Student: This site poses a mixed chemical problem. Oily and aromatic side chains sit right beside acids and a lysine, so a binder has to cover grease without leaving charges unanswered. The target is a pentapeptide repeat-containing protein from Bacteroidota, possibly one domain of it, and the binder is a nanobody. Both are numbered straight along the chains shown here.
Target sequence: MERIFIEDQDFDSRNMADFKWGYITYDHCAFTDCDLSNTDLSSIHFMDCRFTACNISNAKLQKTAFRNVYFKDCKMMGLLFDDCDDFLFEAGFEGCVLNFSSFARRKMKNTRFDNCTLSEVNFTLADLTSAIFEKCDLTGARFENTSLEKADFRTAYNYSINPEANKLKKAKFSLEGLPGLLEKYGIVIEI
Starting nanobody: QVQLQESGGGLVQAGGSLRLSCAASGNSFILNNLGWYRQAPGKERELVAGITNGRIKFYADSVKGRFTISRDNAKNTVYLQMNSLKPEDTAVYYCAVLLSPVAFDASDAGYWGQGTQVTVSS

Here is the predicted structure of the unmutated complex.
């Protein structure tokens, strides 16, 4: 099946109705106020695309490519980015709800999460070197064998990160957030 | 009844250009999504390009950057501008009504024209 290309197009709920998904490359496309929840996005390539106010929750991402993609104000619950195509994976997130999603084993150096809800997100074995978690809720997010070197958590909150199980060299934390590095020890912290 | 009539085919040398036209008539609701397919000798009919009600254009990988689809809704006519033609583009080109806003193969088309021959010599 030959891949088809769509470039320089703006999509919303009106012009996406009854779309048949398949081997499509979207290049320099914008998606605004689109409901893609529970959609099979397998093998779709997104290059230089933007998603604004979209619902992408529980979409299937087998071999889906995200190459220089930006998500703003999106609902993105239950996404398995583990299944994405690895080639040139690059994405940024602002104002997104990513609860219960997974980035396990994903190479994500310099990735920025801005004002995102990341509850129960799986970052096991991910490379988040120099990543930024600006004003992010990390309740229940899992960091295990994760590279967090130079990662910035200074405005992030509710995280629990075992320093002995993760690479934290030069990672940045606020004083208020430091108890999140001590949870494994079961100590009582009183103010 | 939907009717599609292709025109503009012919013989052209490699590197040349052709513009195909498809005059469509019938129920305007059915004519919302239109496309071009082609069939080379011994091969199956394959998608070339498609256009929705004038807003979304899509192309097969093999023609991206060389072919441009467009439409004139007042005339119910779809065009395919074919530039930088290659011998591999030699085929009968068919206009079709698409059953969905995006098409991948011949099963996504509901109505067909009679076709117009395009021959590209080296």
């Amino acid at each position: 099946m030959e891949r088809i290309f769509i470039e320089d197009q703006d999509f919303d709920s009106r012009n996406m109705a009854d779309f048949k998904w398949g081997y499509i490359t979207y290049d320099h496309c914008a998606f605004t106020d689109c409901d893609l929840s529970n959609t099979d996005l397998s093998s779709i390539h997104f290059m230089d695309c933007r998603f604004t106010a979209c619902n992408i929750s529980n979409a299937k991402l087998q071999k889906t490519a995200f190459r220089n993609v930006y998500f703003k104000d999106c609902k993105m619950m239950g996404l398995l980015f583990d299944d994405c195509d690895d080639f040139l994976f690059e994405a940024g997130f602002e104002g997104c709800v990513l609860n219960f999603s997974s980035f396990a084993r994903r190479k994500m150096k310099n990735t920025r999460f801005d004002n995102c809800t990341l509850s129960e997100v799986n970052f096991t074995l991910a490379d988040l070197t120099s990543a930024i978690f600006e004003k992010c809720d990390l309740t229940g997010a899992r960091f295990e064998n994760t590279s967090l070197e130079k990662a910035d958590f200074r405005t992030a909150y509710n995280y629990s990160i075992n320093p002995e199980a993760n690479k934290l060299k030069k990672a940045k934390f606020s004083l208020e957030g430091l108890p999140g590095l001590l949870e494994k020890y079961g100590i009582v912290i009183e103010i | 009844q939907v009717q599609l009539q292709e025109s503009g085919g012919g013989l052209v040398q490699a590197g040349g250009s052709l513009r195909l036209s498809c005059a469509a008539s019938g129920n305007s609701f059915i004519l919302n999504n239109l496309g071009w397919y082609r069939q080379a000798p011994g091969k199956e009919r394959e998608l070339v390009a498609g256009i929705t009600n004038g807003r979304i254009k899509f192309y097969a990988d093999s023609v991206k950057g060389r072919f441009t689809i467009s439409r004139d809704n007042a005339k119910n006519t779809v065009y395919l501008q074919m530039n930088s033609l290659k011998p591999e583009d030699t085929a009968v080109y068919y206009c079709a009504v698409l059953l969905s806003p995006v098409a991948f193969d011949a099963s996504d088309a509901g109505y067909w024209g009679q076709g117009t021959q395009v021959t590209v010599s080296s």

Tutor: One caution first: every structure and every outcome we discuss is computed, not measured. The starting nanobody is modelled against the target strand from I4 to F11 and the loop from A17 to G22. Its CDR2 and the framework just after it lie along the strand, near the acids E2 and E7. Its CDR3 reaches the loop, where F19 and W21 flank K20. The start is our first reference.

Student: Trial 1 makes Y59→I + V102→W, one swap in CDR2 and one in CDR3. Does more grease help?

Tutor: No, the pair is a poorer predicted binder, and the reference stays. Before the swaps, Y59 pairs backbone to backbone with the target's F5, and V102 packs against F19. Afterwards the model settles on no dependable placement for either residue. Tryptophan is much bulkier than valine, so crowding is a possible reason, but the trial cannot separate the two swaps.

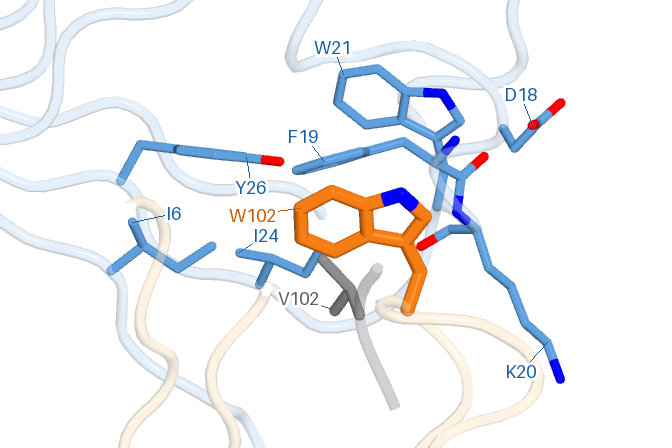
Gray is the old side chain, orange the new one and blue the target: V102→W laid onto the earlier design's pose, near F19, K20 and W21. These views use one predicted model apiece and draw its polar contacts as dashes; the text follows the consensus of the predictions, so the two can differ.

Student: Trial 2 is K57→Y + Y59→L, both in CDR2. The first trades a charge for an aromatic ring, the second a ring for a smaller oily chain. What happens?

Tutor: Predicted binding is weaker, so the reference is unchanged. K57 starts at the fringe, only grazing F5, I6 and Q9, while Y59 holds its backbone pairing with F5. With both swaps in, neither contact can be read with confidence. Leucine lacks tyrosine's polar hydroxyl, which may matter beside an acid such as E7, but K57→Y could equally share the blame.

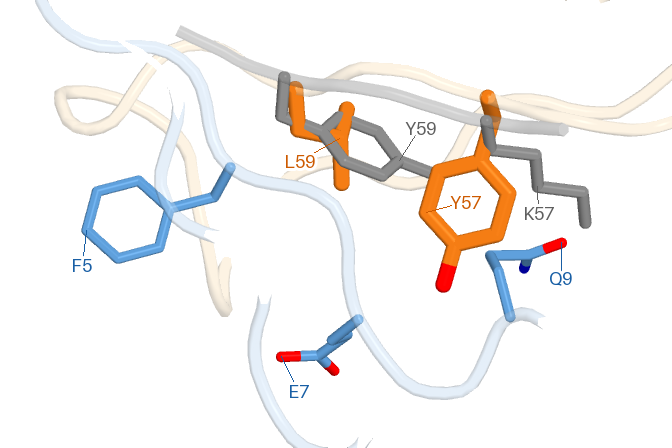
K57→Y + Y59→L laid onto the earlier design's pose, with the target's F5, E7 and Q9.

Student: In trial 3, CDR3 takes F104→Q + D105→S. Can polar side chains do the job here?

Tutor: The pair ranks lower and is not kept. F104 is the broadest contact in the reference, packing on M1, I4, K20, W21, G22, Y23 and I24, whereas D105 merely brushes M1. The changed loop has no reliable modelled position. Glutamine is polar and likely covers those oily neighbors less well than phenylalanine, though D105→S changes at the same time.

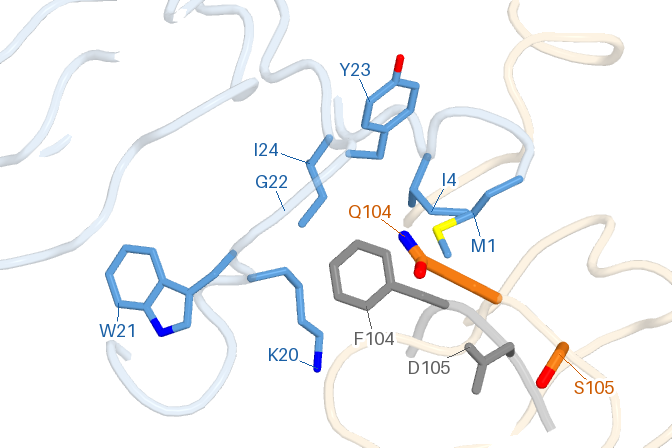
F104→Q + D105→S, with M1, I4, K20, W21 and neighboring target residues.

Student: Trial 4 shrinks two CDR2 side chains, I56→S + Y59→A. Is there size to spare?

Tutor: Together they are predicted to be damaging, and we go back to the reference. I56 packs on I6, F11 and N15, an oily side chain on a largely oily patch, and Y59 pairs with F5 through the backbone. The prediction gives no trustworthy contacts for S56 or A59. Losing oily surface at 56 is a likely contributor, but not one this pair can prove.

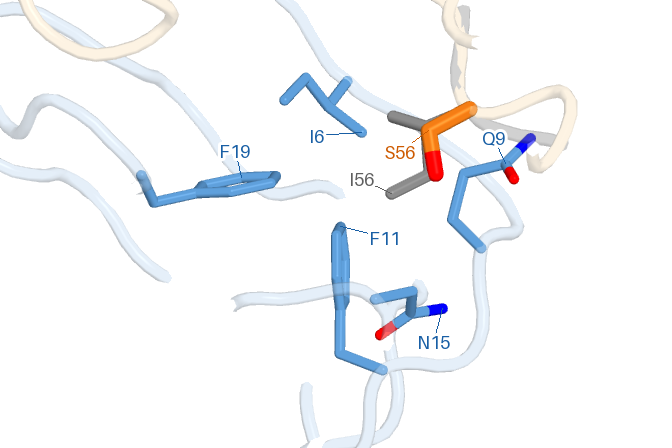
I56→S laid onto the earlier design's pose, near the target's I6, F11 and N15.

Student: Trial 5 moves to CDR3 with P101→N + D108→R. The second swap reverses a charge. Is that tolerated?

Tutor: It isn't: the double swap ranks below the reference, which remains in place. P101 packs on D18 and F19, and D108 forms a salt bridge with K20. Neither replacement is placed with confidence. Arginine would bring positive charge toward a positive lysine, so repulsion is a reasonable inference, with P101→N as a second possible cause.

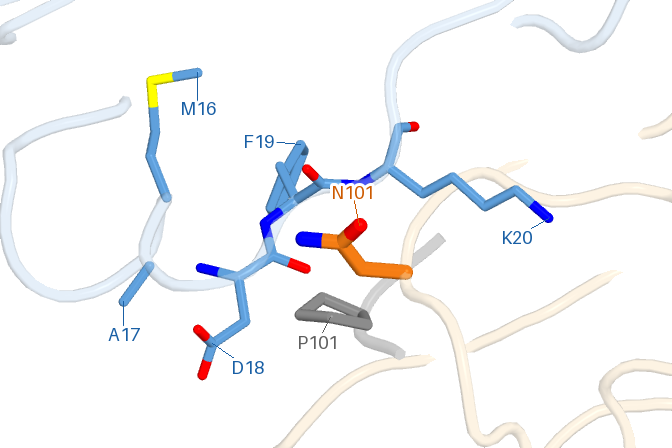
P101→N laid onto the earlier design's pose, near the target's D18, F19 and K20.

Student: Trial 6 tests a single swap, D108→Y. Could an aromatic ring stand in for the acid?

Tutor: Not according to the prediction, which makes it a poorer binder, so D108 stays. This time one swap carries the whole result. D108 has its salt bridge to K20; tyrosine has no negative charge to offer in return, and the modelled pose becomes uncertain. The loss of that charge pairing is the simplest explanation.

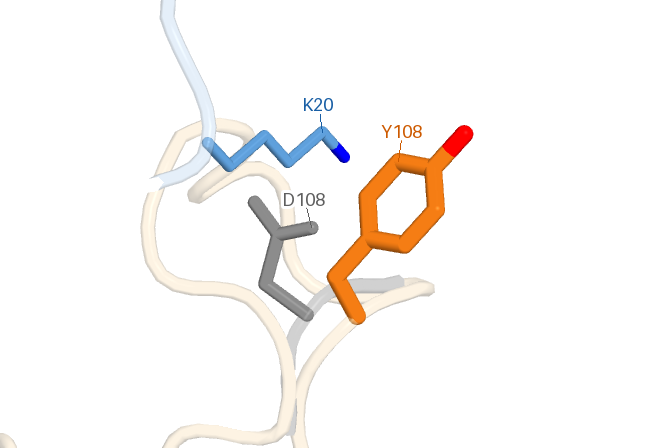
D108→Y laid onto the earlier design's pose, beside the target's K20.

Student: Trial 7 looks gentle: Y59→F + V102→I. One removes a hydroxyl, the other adds a little oily bulk. Do they pass?

Tutor: They don't; predicted binding is weaker and the reference holds. Y59's backbone pairing with F5 and V102's packing on F19 both give way to an unsettled pose. The contacts don't say which swap is responsible.

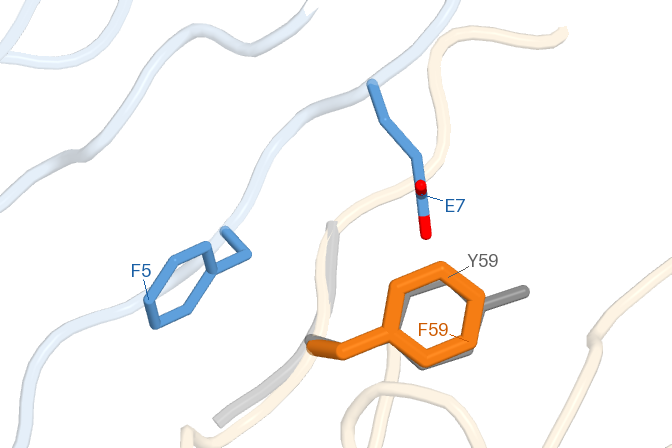
Y59→F from the pair Y59→F + V102→I, with the target's F5 and E7.

Student: Trial 8 makes Y59→F alone. Does the hydroxyl matter by itself?

Tutor: It seems to, since this single swap also ranks lower and is dropped. The puzzle is that Y59's listed contact with F5 runs through the backbone, which both residues have. The contacts therefore don't explain the loss. What changes is polarity, so a polar end at 59 may be useful, but that is only an inference. It also means V102→I can't be judged from the previous pair.

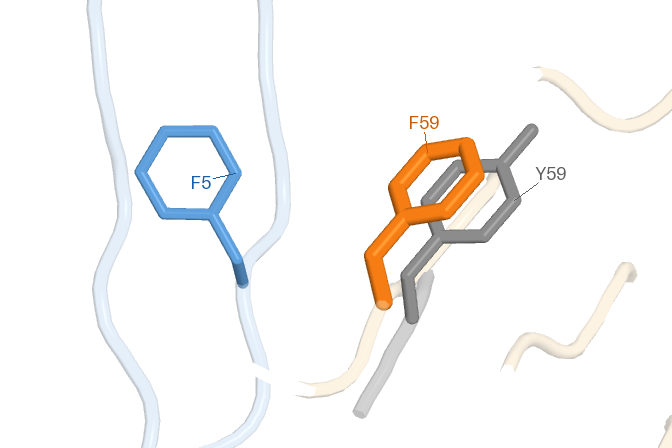
Y59→F, with the target's F5.

Student: Trial 9 is P101→L, another single swap in CDR3. It stays oily but exchanges a rigid ring for a flexible chain. Is that a fair trade?

Tutor: It is predicted to be damaging, so P101 remains. Proline packs on D18 and F19; with leucine, the model loses confidence in how the loop sits. Both side chains are nonpolar, so grease alone isn't enough here. Proline's rigidity may help hold the loop.

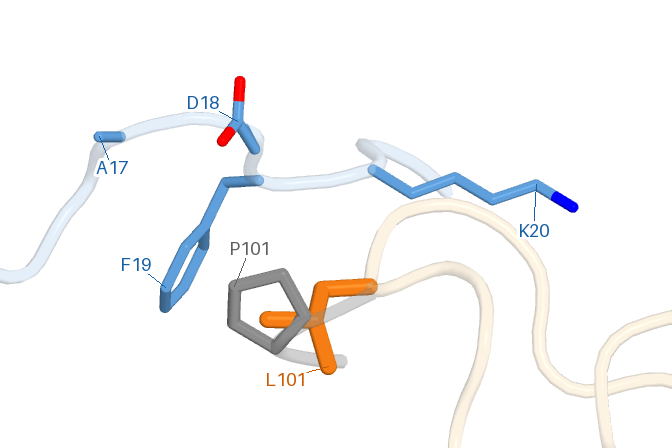
P101→L laid onto the earlier design's pose, near the target's D18, F19 and K20.

Student: Trial 10 pairs F58→W in CDR2 with F104→D in CDR3. One ring grows and another becomes an acid. How does that fare?

Tutor: The combination ranks lower, and neither swap is carried forward. F58 packs on I4 and I6, while F104 covers the wide patch around I4 and W21. Neither new residue has a dependable modelled contact. A charged aspartate suits an oily patch poorly, which probably hurts, but the larger ring at 58 is not tested separately.

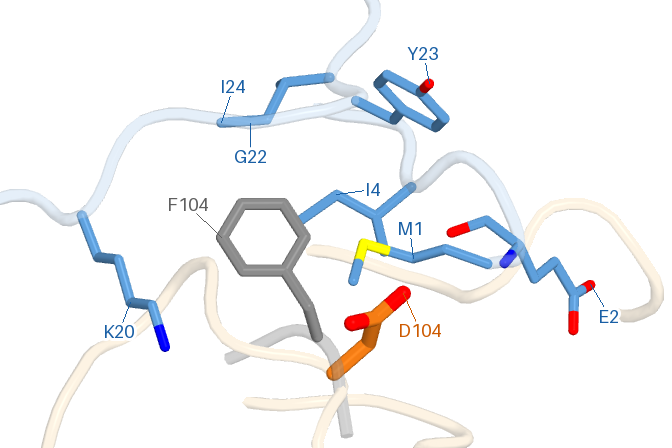
F104→D laid onto the earlier design's pose, among the target's M1, I4, K20 and I24.

Student: Trial 11 is R55→G in CDR2, removing a long, charged side chain altogether. Is that a loss?

Tutor: It's a gain: this is a better predicted binder and becomes the new reference. R55 only skims Q9, and G55 does the same, so little contact is given up. Nor do the contacts show where the improvement comes from.

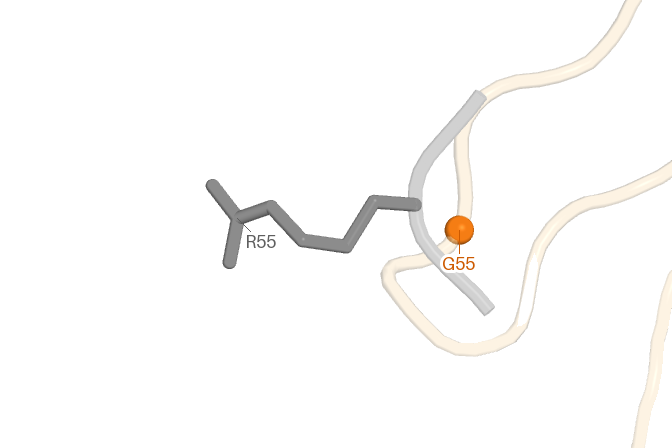
R55→G, where no target residue is close enough to be drawn.

Student: Trial 12 adds K57→Y + Y59→R to that reference. One position loses a positive charge and its near neighbor gains one. Does the exchange pay?

Tutor: It does. The pair is predicted to be advantageous and is carried forward. R59 keeps the backbone pairing with F5 and adds a salt bridge to E7, opposite charges meeting. Y57 now packs on Q9, and its backbone hydrogen-bonds to Q9 as well. Elsewhere, V102 gains packing on I4 and K20 and F104 on W21, while L47 loses I4 and I56 loses N15. K57→Y did poorly beside L59, so its partner seems to matter, though the reference has also changed since then.

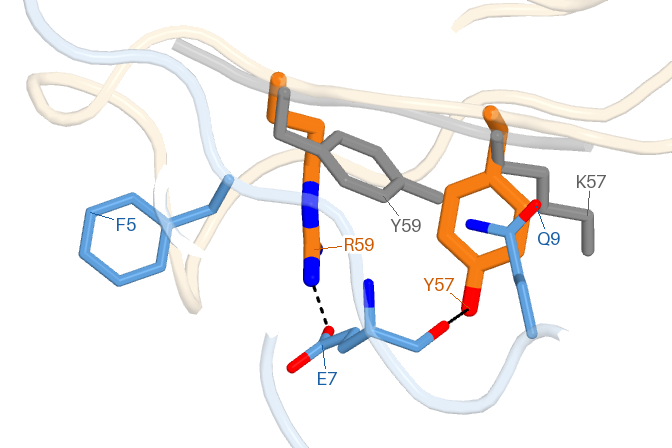
K57→Y + Y59→R, with the target's F5, E7 and Q9.

Student: Trial 13 makes V102→L + G110→A, two small additions of bulk in CDR3. Too much, or about right?

Tutor: About right: the design ranks higher and becomes the reference. V102 packs on I4, F19 and K20; L102 keeps I4 and F19, gives up K20 and reaches I6. Leucine's extra oily surface fits that neighborhood. I56 packs on N15 again, while D61 loses F5. Position 110 has no steady target contact before or after, so its share of the gain is unknown.

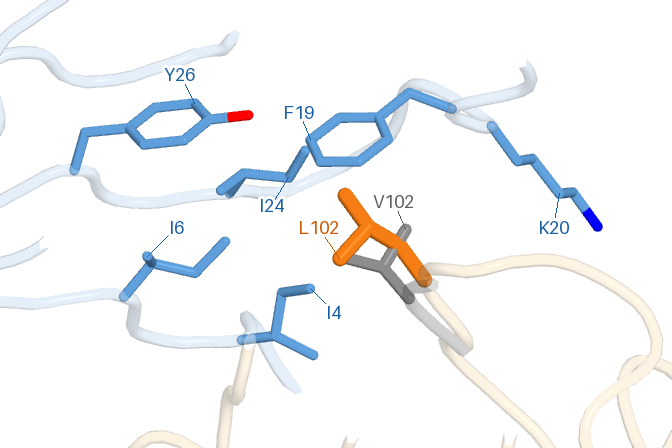
V102→L, near the target's I4, I6, F19 and K20.

Student: Trial 14 is A109→V, next door to 110. Can this spot take more bulk too?

Tutor: Far from it. Predicted binding is much weaker, and A109 is retained. Alanine has no steady target contact to lose, so the contacts don't explain the size of the drop. Valine is bulkier, and it may disturb the loop that carries D108 and F104.

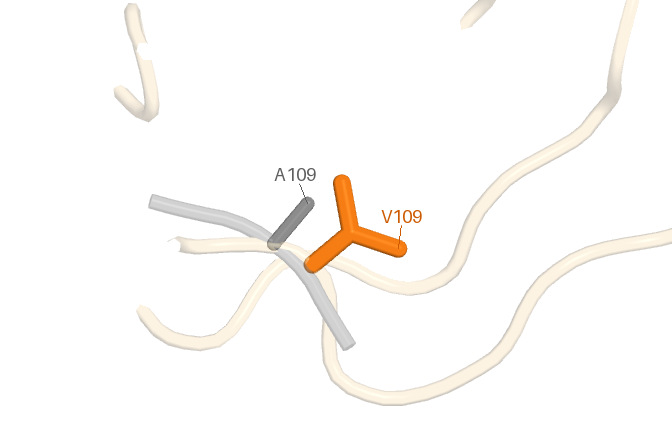
A109→V, where no target residue is close enough to be drawn.

Student: Trial 15 is D105→V, trading an acid for an oily side chain. Does it blend in with the grease nearby?

Tutor: No, it ranks far lower, and the reference keeps D105. That residue only grazes M1, so a lost contact can't account for such a large fall. The swap removes a negative charge, but why that matters so much is left open.

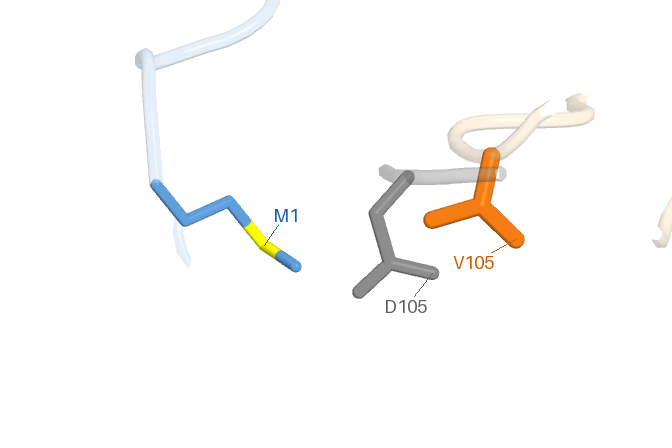
D105→V, near the target's M1.

Student: So which design is best overall?

Tutor: The reference from trial 13, carrying R55→G, K57→Y, Y59→R, V102→L and G110→A. It is a far better predicted binder than the start, with a confident modelled interface.
Best design: QVQLQESGGGLVQAGGSLRLSCAASGNSFILNNLGWYRQAPGKERELVAGITNGGIYFRADSVKGRFTISRDNAKNTVYLQMNSLKPEDTAVYYCAVLLSPLAFDASDAAYWGQGTQVTVSS

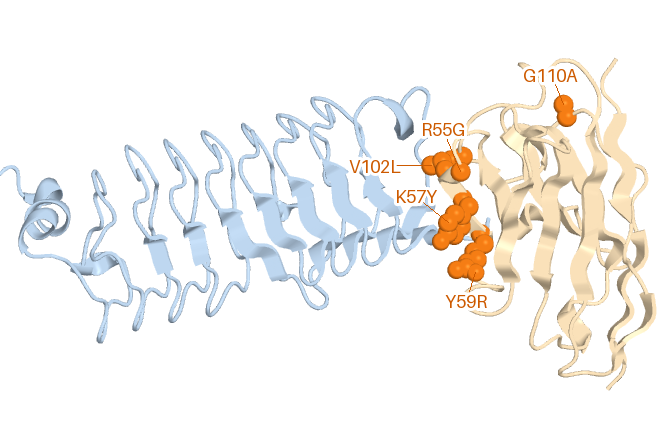
The whole final complex, target pale blue and binder pale orange, with the side chains that differ from the start as orange spheres.

Student: What does this target want from a binder, then?

Tutor: The predictions favor oily side chains over the grease and opposite charges at its edges. In CDR3, F104 covers the patch around I4 and W21, and both polar replacements rank lower, though always with a partner swap. L102 suits I4, I6 and F19. P101 is best kept, since even oily leucine fails there alone. D108 should stay acidic to answer K20.

In CDR2, I56 and F58 supply oily contact, though neither is tested alone. Arginine at 59 answers E7, and Y57 works beside it; the two are credited only as a pair. Glycine is favored at 55, for reasons the contacts don't show.

The predictions advise against losing the acid at 108, adding bulk at 109 or replacing D105 with valine. One flaw remains untested: the binder's E46 still sits near the target's E2, like charge facing like.